The surface covered by this nanobody is a largely nonpolar patch of helix, strand and loop on a FabA-like domain-containing protein from Methylomagnum ishizawai. All complexes here are models, and every binding outcome is predicted from them, not measured.

Target: MEFTIPQQHPALAGHFPGRPIVPGVVVLDEVLALLARIEPARRVSGIVSAKFTGILAPGEACRVEFEPRADGGVRFICVAAGRPIASGLLALLPP

Starting nanobody: QVKLEESGGGSVQAGGSLRLSCAASGHIFSIYLMGWFRQVPGKEREGVARILSRSGSTWYADSVRDRFTISQDNAKNTVYLQMNSLKLEDTAIYYCTLIGQLPYPDGEIFQVWGQGTQVTVSS

Predicted structure:
Amino acid sequence: MEFTIPQQHPALAGHFPGRPIVPGVVVLDEVLALLARIEPARRVSGIVSAKFTGILAPGEACRVEFEPRADGGVRFICVAAGRPIASGLLALLPP
Amino acid sequence: QVKLEESGGGSVQAGGSLRLSCAASGHIFSIYLMGWFRQVPGKEREGVARILSRSGSTWYADSVRDRFTISQDNAKNTVYLQMNSLKLEDTAIYYCTLIGQLPYPDGEIFQVWGQGTQVTVSS
């Protein structure tokens, strides 16, 4: 499961001319949107934690993996070209 | 630090409309997510709608899609939730939230919540 942020994305304007960086909240928004597409019956009740540990460039493919948790939530992990980008925990309502 | 001021709640009959507002103030970065969760007493909060600043990209829970519209006023760091065709199951406390990010390199997300606004839909 992957997403890519285009270079012309409105959230990138004015953010580091010459070296555009995808903001972490944009990555989080894409993760949430992807989860909603693959599990439309599951609803997010909260963002437990999120950490952004790597830089994602515009145009770079970001792979997202979701790992179910015993408490019913999900862990997400974002990787681009073998580099960790982000990870976090989402709380979900029961189906 | 960021503060959220909510308004617009109240009571309405089924089929009616309400408009919620949430204004953010304080140290606001240029990129953030704003939106609403709602909570029925005794249940967990659930996401309702959100909007990404700058781009205006939106998301809606399936239960409110086509009835609720989220929008923003860029100059005021304010978002609005237009709630039409309200149903009994929309009765809840609606909490505005903002998700922002501290500057790189730490990159930590912060989340702020409003005080909550009661919406009551009656038959």

Numbering runs sequentially along each chain, without an antibody scheme. Substitutions are always in the binder, and each step modifies the current lead. At the outset, CDR1 and CDR2 meet the target's V25–D29 helix and the region around P10, while CDR3 and the framework lie along its S45–F52 strand.

Step 1, L52->E/Y104->N/P105->R/I109->F, makes predicted binding much weaker, with no reliable pose. L52, Y104 and I109 touch nonpolar target residues: V26, I55 and the A50/F52 pair, respectively. Added polarity or bulk may suit these poorly.

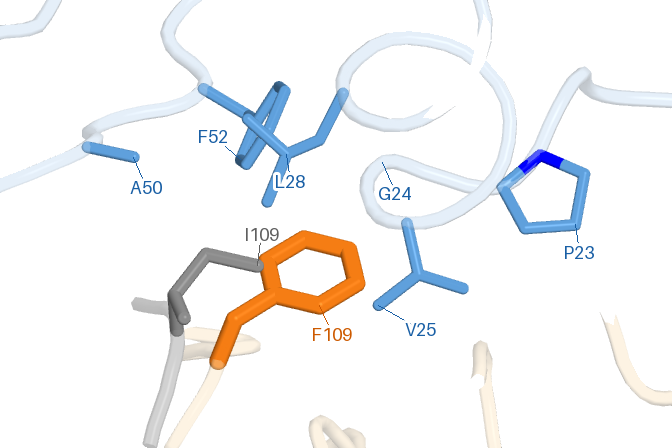
I109->F overlaid on the lead's pose near target A50 and F52, with old side chains gray, new ones orange and target residues blue. Dashes in these pictures mark polar contacts in a single prediction; some don't hold up in repeat predictions, and the text doesn't count them.

With L33->V/D106->N in step 2, computed binding goes down sharply and the pose becomes uncertain. L33 in CDR1 rests against target D29, whereas D106 only grazes target F52, so valine's shorter reach is the likelier cause.

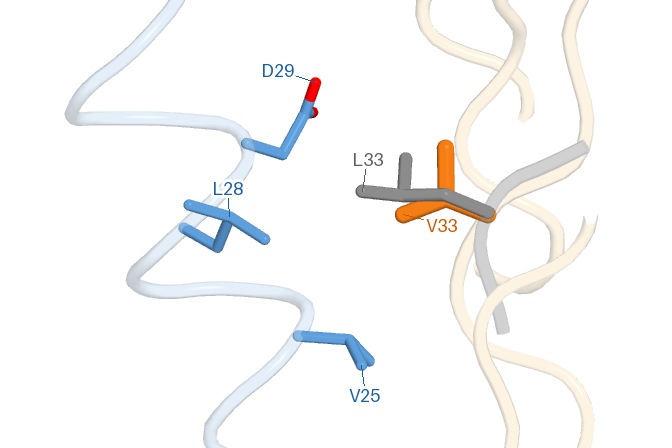
L33->V overlaid on the lead's pose near target V25, L28 and D29.

Step 3, S30->D/L33->I/Y104->W/G107->L, leaves predicted binding about level. I33 keeps target D29 and adds V25, D30 meets target H15, and W104 trades target I55 for F16 and I21. L107 has no lasting contact. The starting design remains the current lead.

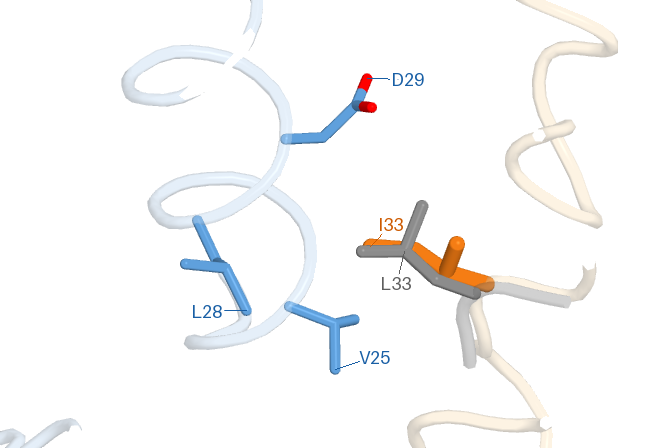
L33->I with target V25, L28 and D29.

Step 4, R50->L/L52->M/D106->Y/I109->L, is computed to be unfavorable. R50 in CDR2 forms a salt bridge and a backbone hydrogen bond with target D29, and leucine can make neither. The other three new side chains pack more widely, apparently without making up the loss.

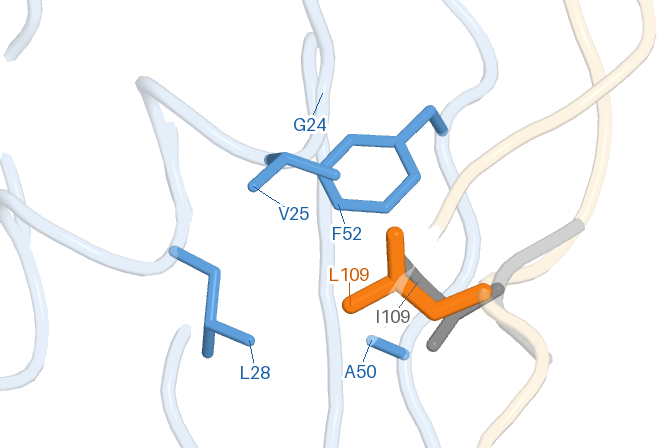
I109->L with target V25, L28, A50 and F52.

Predicted binding is far weaker for step 5, R50->S/R54->K/I99->G/Y104->E, and the model finds no settled pose. Serine removes the charge paired with target D29, and the substitution at 54 may also disturb a hydrogen bond to the target A13 backbone.

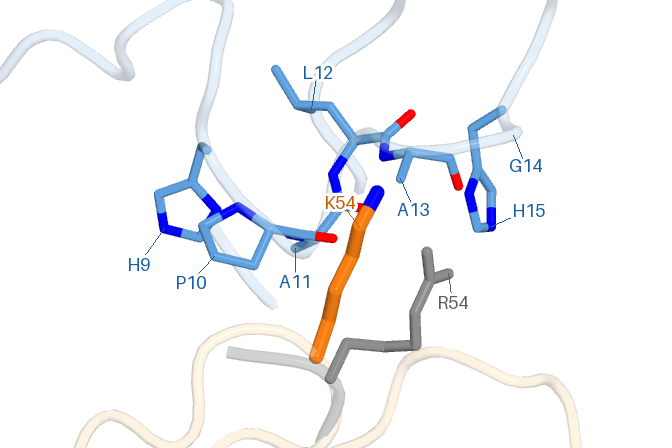
R54->K overlaid on the lead's pose near target A11, A13 and H15.

In step 6, R54->G/S55->F/Y104->V/I109->L, computed binding goes down. G54 loses the bond to target A13 and V104 loses target I55. F55 spreads over target P10 and A11, while L109 gives up target F52 for the helix. Extra nonpolar contact again seems insufficient.

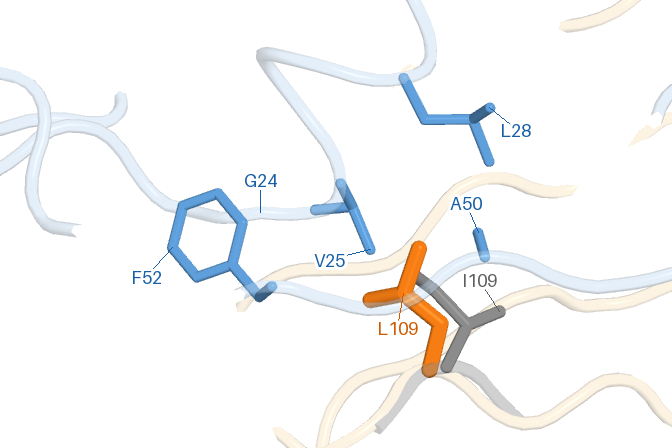
I109->L with target G24, V25, L28 and A50.

Step 7, R50->V/R54->G/P105->G, is computed to be strongly unfavorable, leaving the pose in doubt. It removes both CDR2 arginines, which bond to target D29 and A13, and glycine may also loosen CDR3.

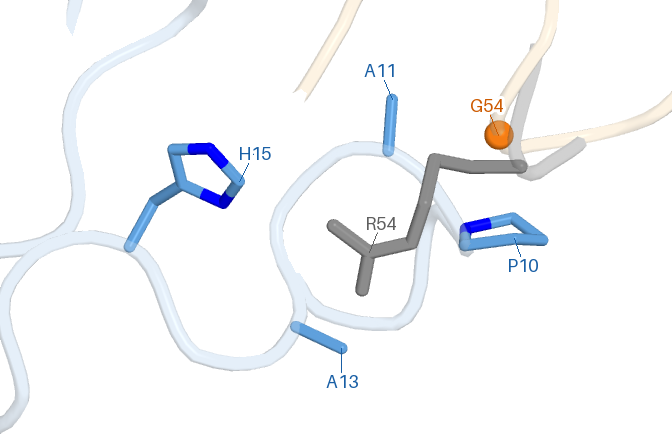
R54->G overlaid on the lead's pose near target A11 and A13.

For step 8, Q101->D/P105->Y/D106->M/I109->V, predicted binding is stronger. D101 retains glutamine's hydrogen bonds to the backbone of target G24 and V25, plausibly helped by a helix start's preference for negative charge. M106 lies against target T53, G54 and I55, where aspartate only brushed F52. V109 keeps its packing and gains a backbone-to-backbone hydrogen bond with target A50, consistent with valine's liking for strands. Y105 makes no stable contact. Credit cannot be divided, and all four enter the current lead.

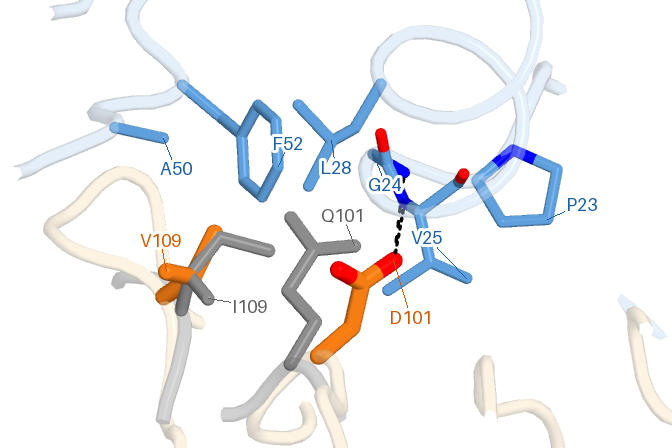
Q101->D and I109->V with target G24, V25, A50 and F52.

Computed binding goes up with step 9, S55->G/P103->N. G55 has less contact with target P10 than serine had, and position 103 has no persistent partner before or after. The effect may be indirect, through more flexible loops: binder S57 gains a hydrogen bond to target D29, and Y104 reaches target H15. Both substitutions are kept.

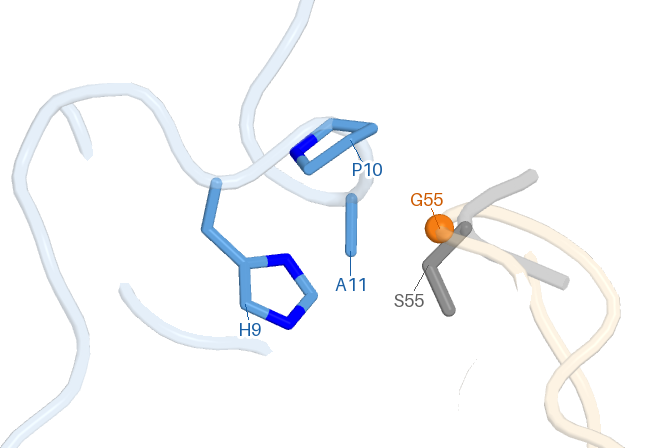
S55->G with target H9, P10 and A11.

Step 10, L33->G/L52->P/R54->H/G55->K, makes predicted binding much weaker, with no trustworthy pose. Glycine strips away the side chain covering target V25, L28 and D29, and proline may distort CDR2 where L52 meets target V26.

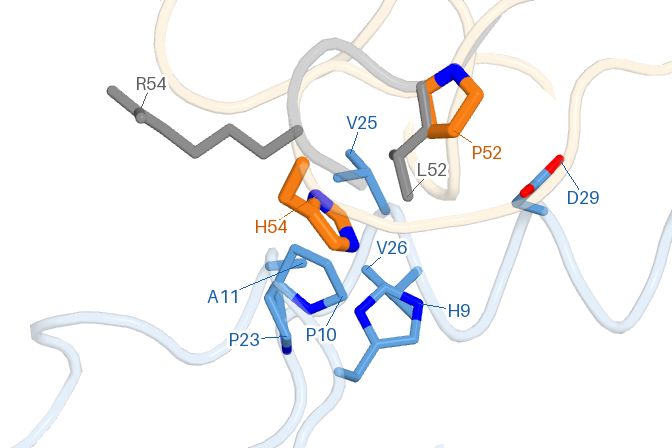
R54->H and L52->P overlaid on the lead's pose near target A11 and V26.

Step 11, S30->T/R50->K/I99->T/Q111->R, is computed to be very unfavorable, and the pose is unresolved. Lysine keeps the charge facing target D29 but lacks arginine's broad hydrogen-bonding group. T99 and R111 also put polarity or charge beside target I47, so the cause is ambiguous.

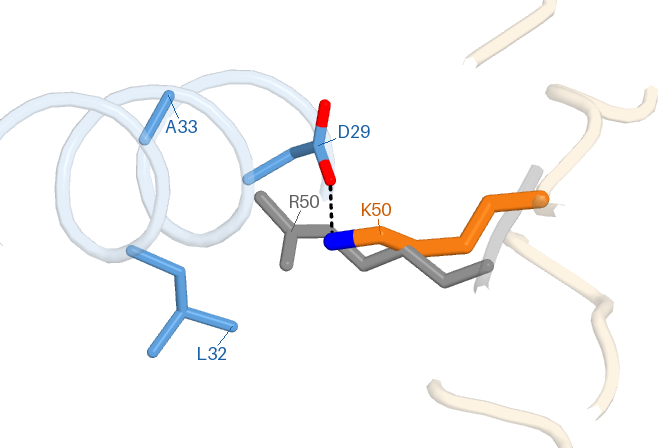
R50->K with target D29, L32 and A33.

Predicted binding is essentially unchanged by step 12, Y104->S/F110->Y. Serine gives up tyrosine's contacts with target H15, I21 and P23 but keeps F16 and a backbone bond to G24. Position 110 stays off the target. The ring at 104 appears dispensable, and the current lead stands.

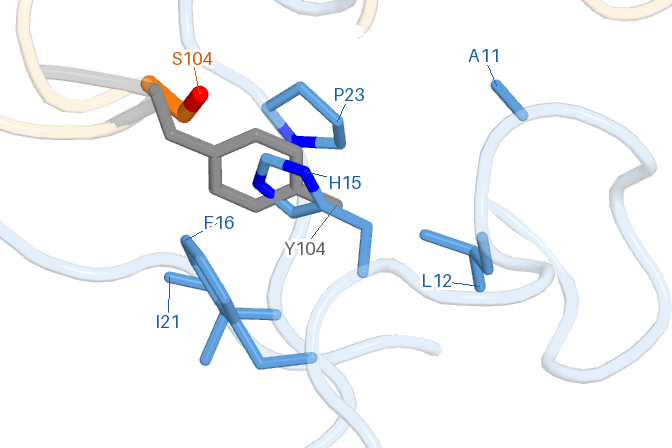
Y104->S with target H15, F16, I21 and P23.

Step 13, I99->V/G100->P/Y104->S, gives stronger predicted binding. V99 contacts target L28 where isoleucine touched I47, P100 lightly meets target V25 and F52, and S104 retains only target F16. Binder D101 regains a hydrogen bond to the target V25 backbone. Since serine brought no gain in step 12, the pair at 99 and 100 probably matters more, perhaps because proline stiffens CDR3. This becomes the current lead.

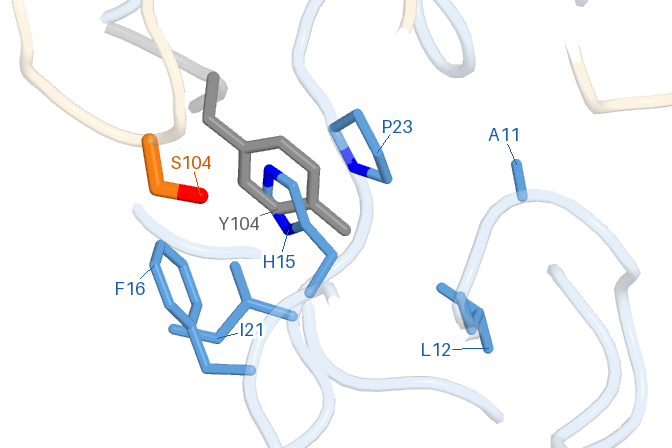
Y104->S with target F16 and nearby H15 and I21.

Computed binding goes down steeply in step 14, L33->V/G107->E. V33 touches target V25 but no longer L28 or D29, echoing the concern of step 2. E107 loses the backbone bond that glycine now makes with target F52, and neighboring M106 slips off target F52 and T53.

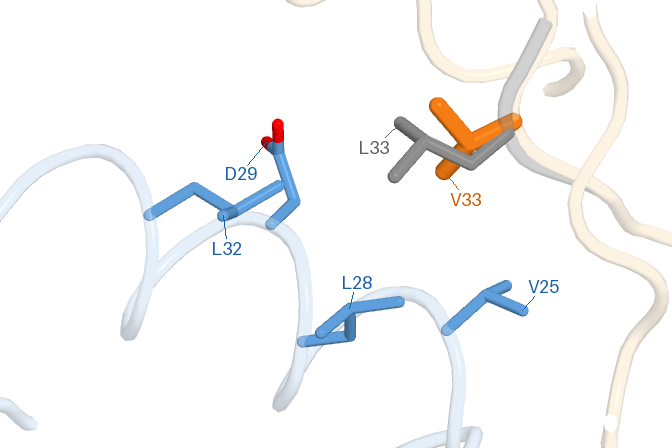
L33->V with target V25, L28 and D29.

Step 15, R50->I/L52->F, is computed to be highly unfavorable and yields no dependable pose. Isoleucine cannot pair with target D29, and phenylalanine may crowd the space leucine fills against target V25 and V26.

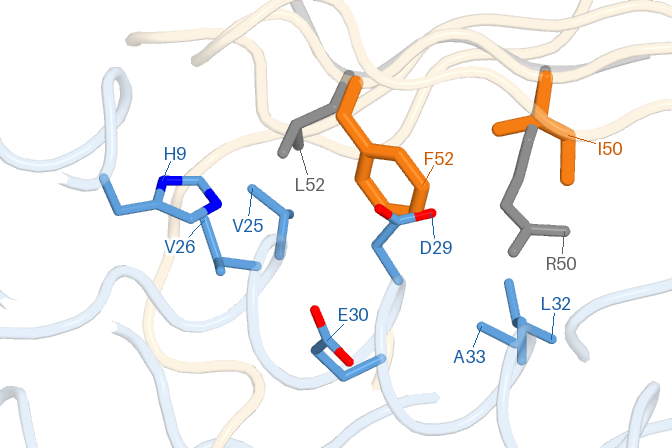
L52->F and R50->I overlaid on the lead's pose near target V25, V26 and D29.

After D101->F/N103->I in step 16, predicted binding is far weaker and the placement uncertain. Phenylalanine's side chain cannot accept hydrogen bonds from the target G24 and V25 backbone. The loss of N103, which now rests on target F16, may contribute.

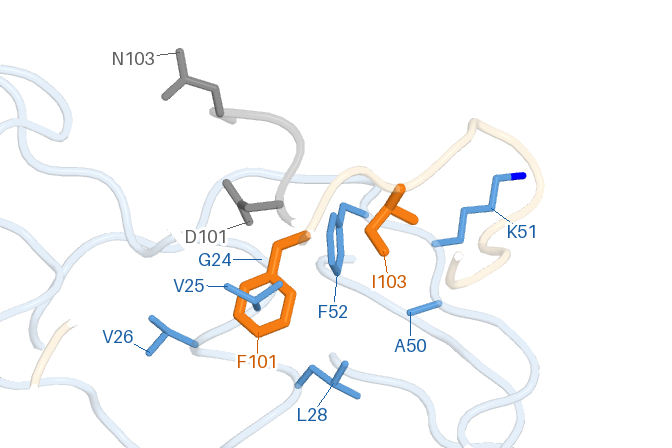
D101->F and N103->I overlaid on the lead's pose near target G24, V25 and F52.

Step 17, P100->F/F110->A, sends computed binding sharply down. F100 only skims target V25 despite its size, and A110 loses the contact F110 has acquired with target S49. Binder V99 also leaves target L28, suggesting a shift at the base of CDR3.

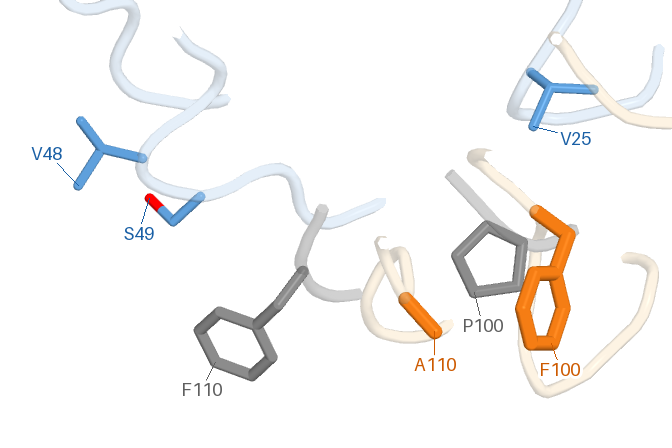
P100->F and F110->A with target V25, V48 and S49.

Predicted binding is much weaker for step 18, R50->M/P100->I/L102->M/E108->L. M50 loses target D29 and L32, M102 loses target F52, and L108 moves from target S49 to K51. I100 adds no firm contact, and binder D101 drops its bond to target G24. Several polar anchors thus disappear together.

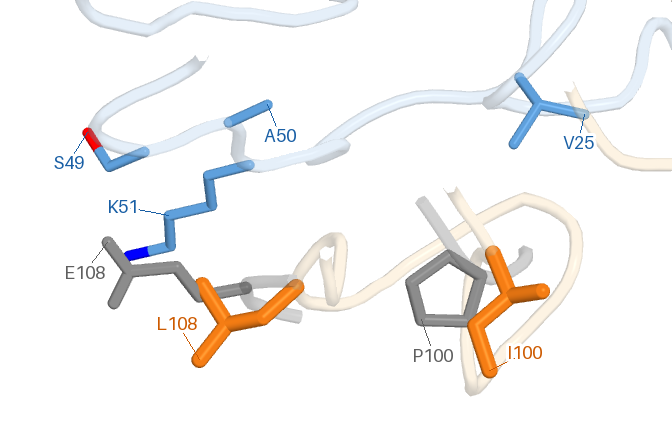
E108->L and P100->I with target V25, S49 and K51.

Step 19, N103->V/G107->Y, is computed to be markedly unfavorable, with no clear pose. Valine replaces the asparagine against target F16, and tyrosine may disrupt the backbone pairing with target F52. Leucine was tolerated at 107 in step 3, but that design predates the pairing.

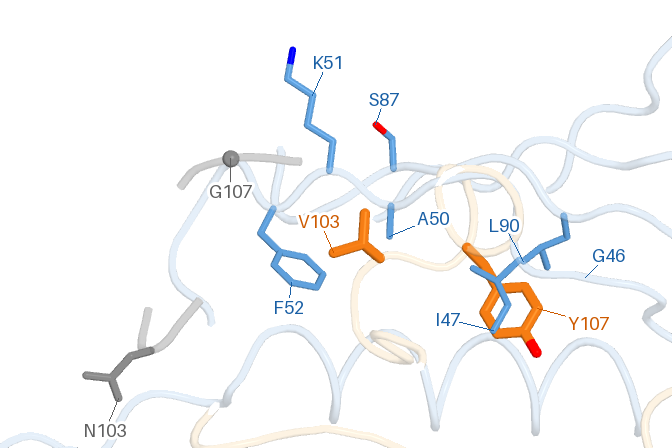
G107->Y and N103->V overlaid on the lead's pose near target A50, K51 and F52.

The best design is the one from step 13, which also carries the substitutions of steps 8 and 9. Its predicted binding is far stronger than the starting nanobody's, and its interface is modeled with confidence.

Final nanobody: QVKLEESGGGSVQAGGSLRLSCAASGHIFSIYLMGWFRQVPGKEREGVARILSRGGSTWYADSVRDRFTISQDNAKNTVYLQMNSLKLEDTAIYYCTLVPDLNSYMGEVFQVWGQGTQVTVSS

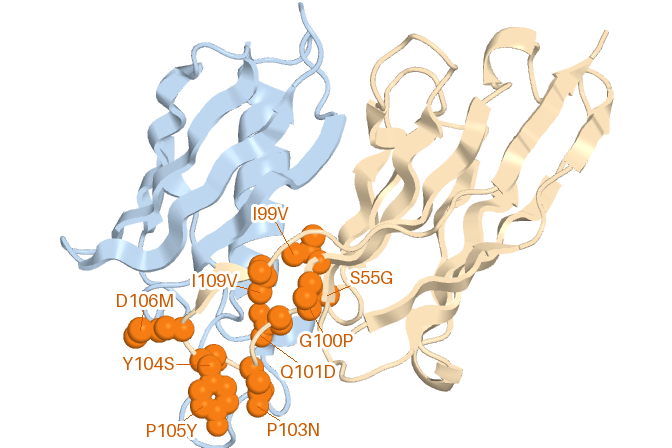
The final complex, with the target pale blue, the binder pale orange and side chains that differ from the start as orange spheres.

The predictions favor a binder that anchors at both ends of the target's V25–D29 stretch. Binder R50 and S57 engage target D29, and a hydrogen-bond acceptor at binder 101, here aspartate, meets the backbone of target G24 and V25. Every variant replacing R50 has weaker predicted binding, even with lysine, although each carries other substitutions. Between these anchors, medium aliphatic side chains fit best: leucine at binder 33 (isoleucine appears tolerated), leucine at 52 and valine at 99. Binder R54 adds a bond to the target A13 backbone.

Along the target strand, the models favor hydrogen bonds from binder G107, V109 and Q111 to the backbone of target F52, A50 and I47, with binder L102 and M106 covering target F52 and binder F110 against target S49. The framework extends this contact through binder F37 and G47. Proline at binder 100 and glycine at 55 may help through loop shape, while 104 needs no large side chain. The predictions argue against shortening binder 33, adding bulk at 100 or at 107 once it pairs with the strand, and trading the polar anchors for more nonpolar packing.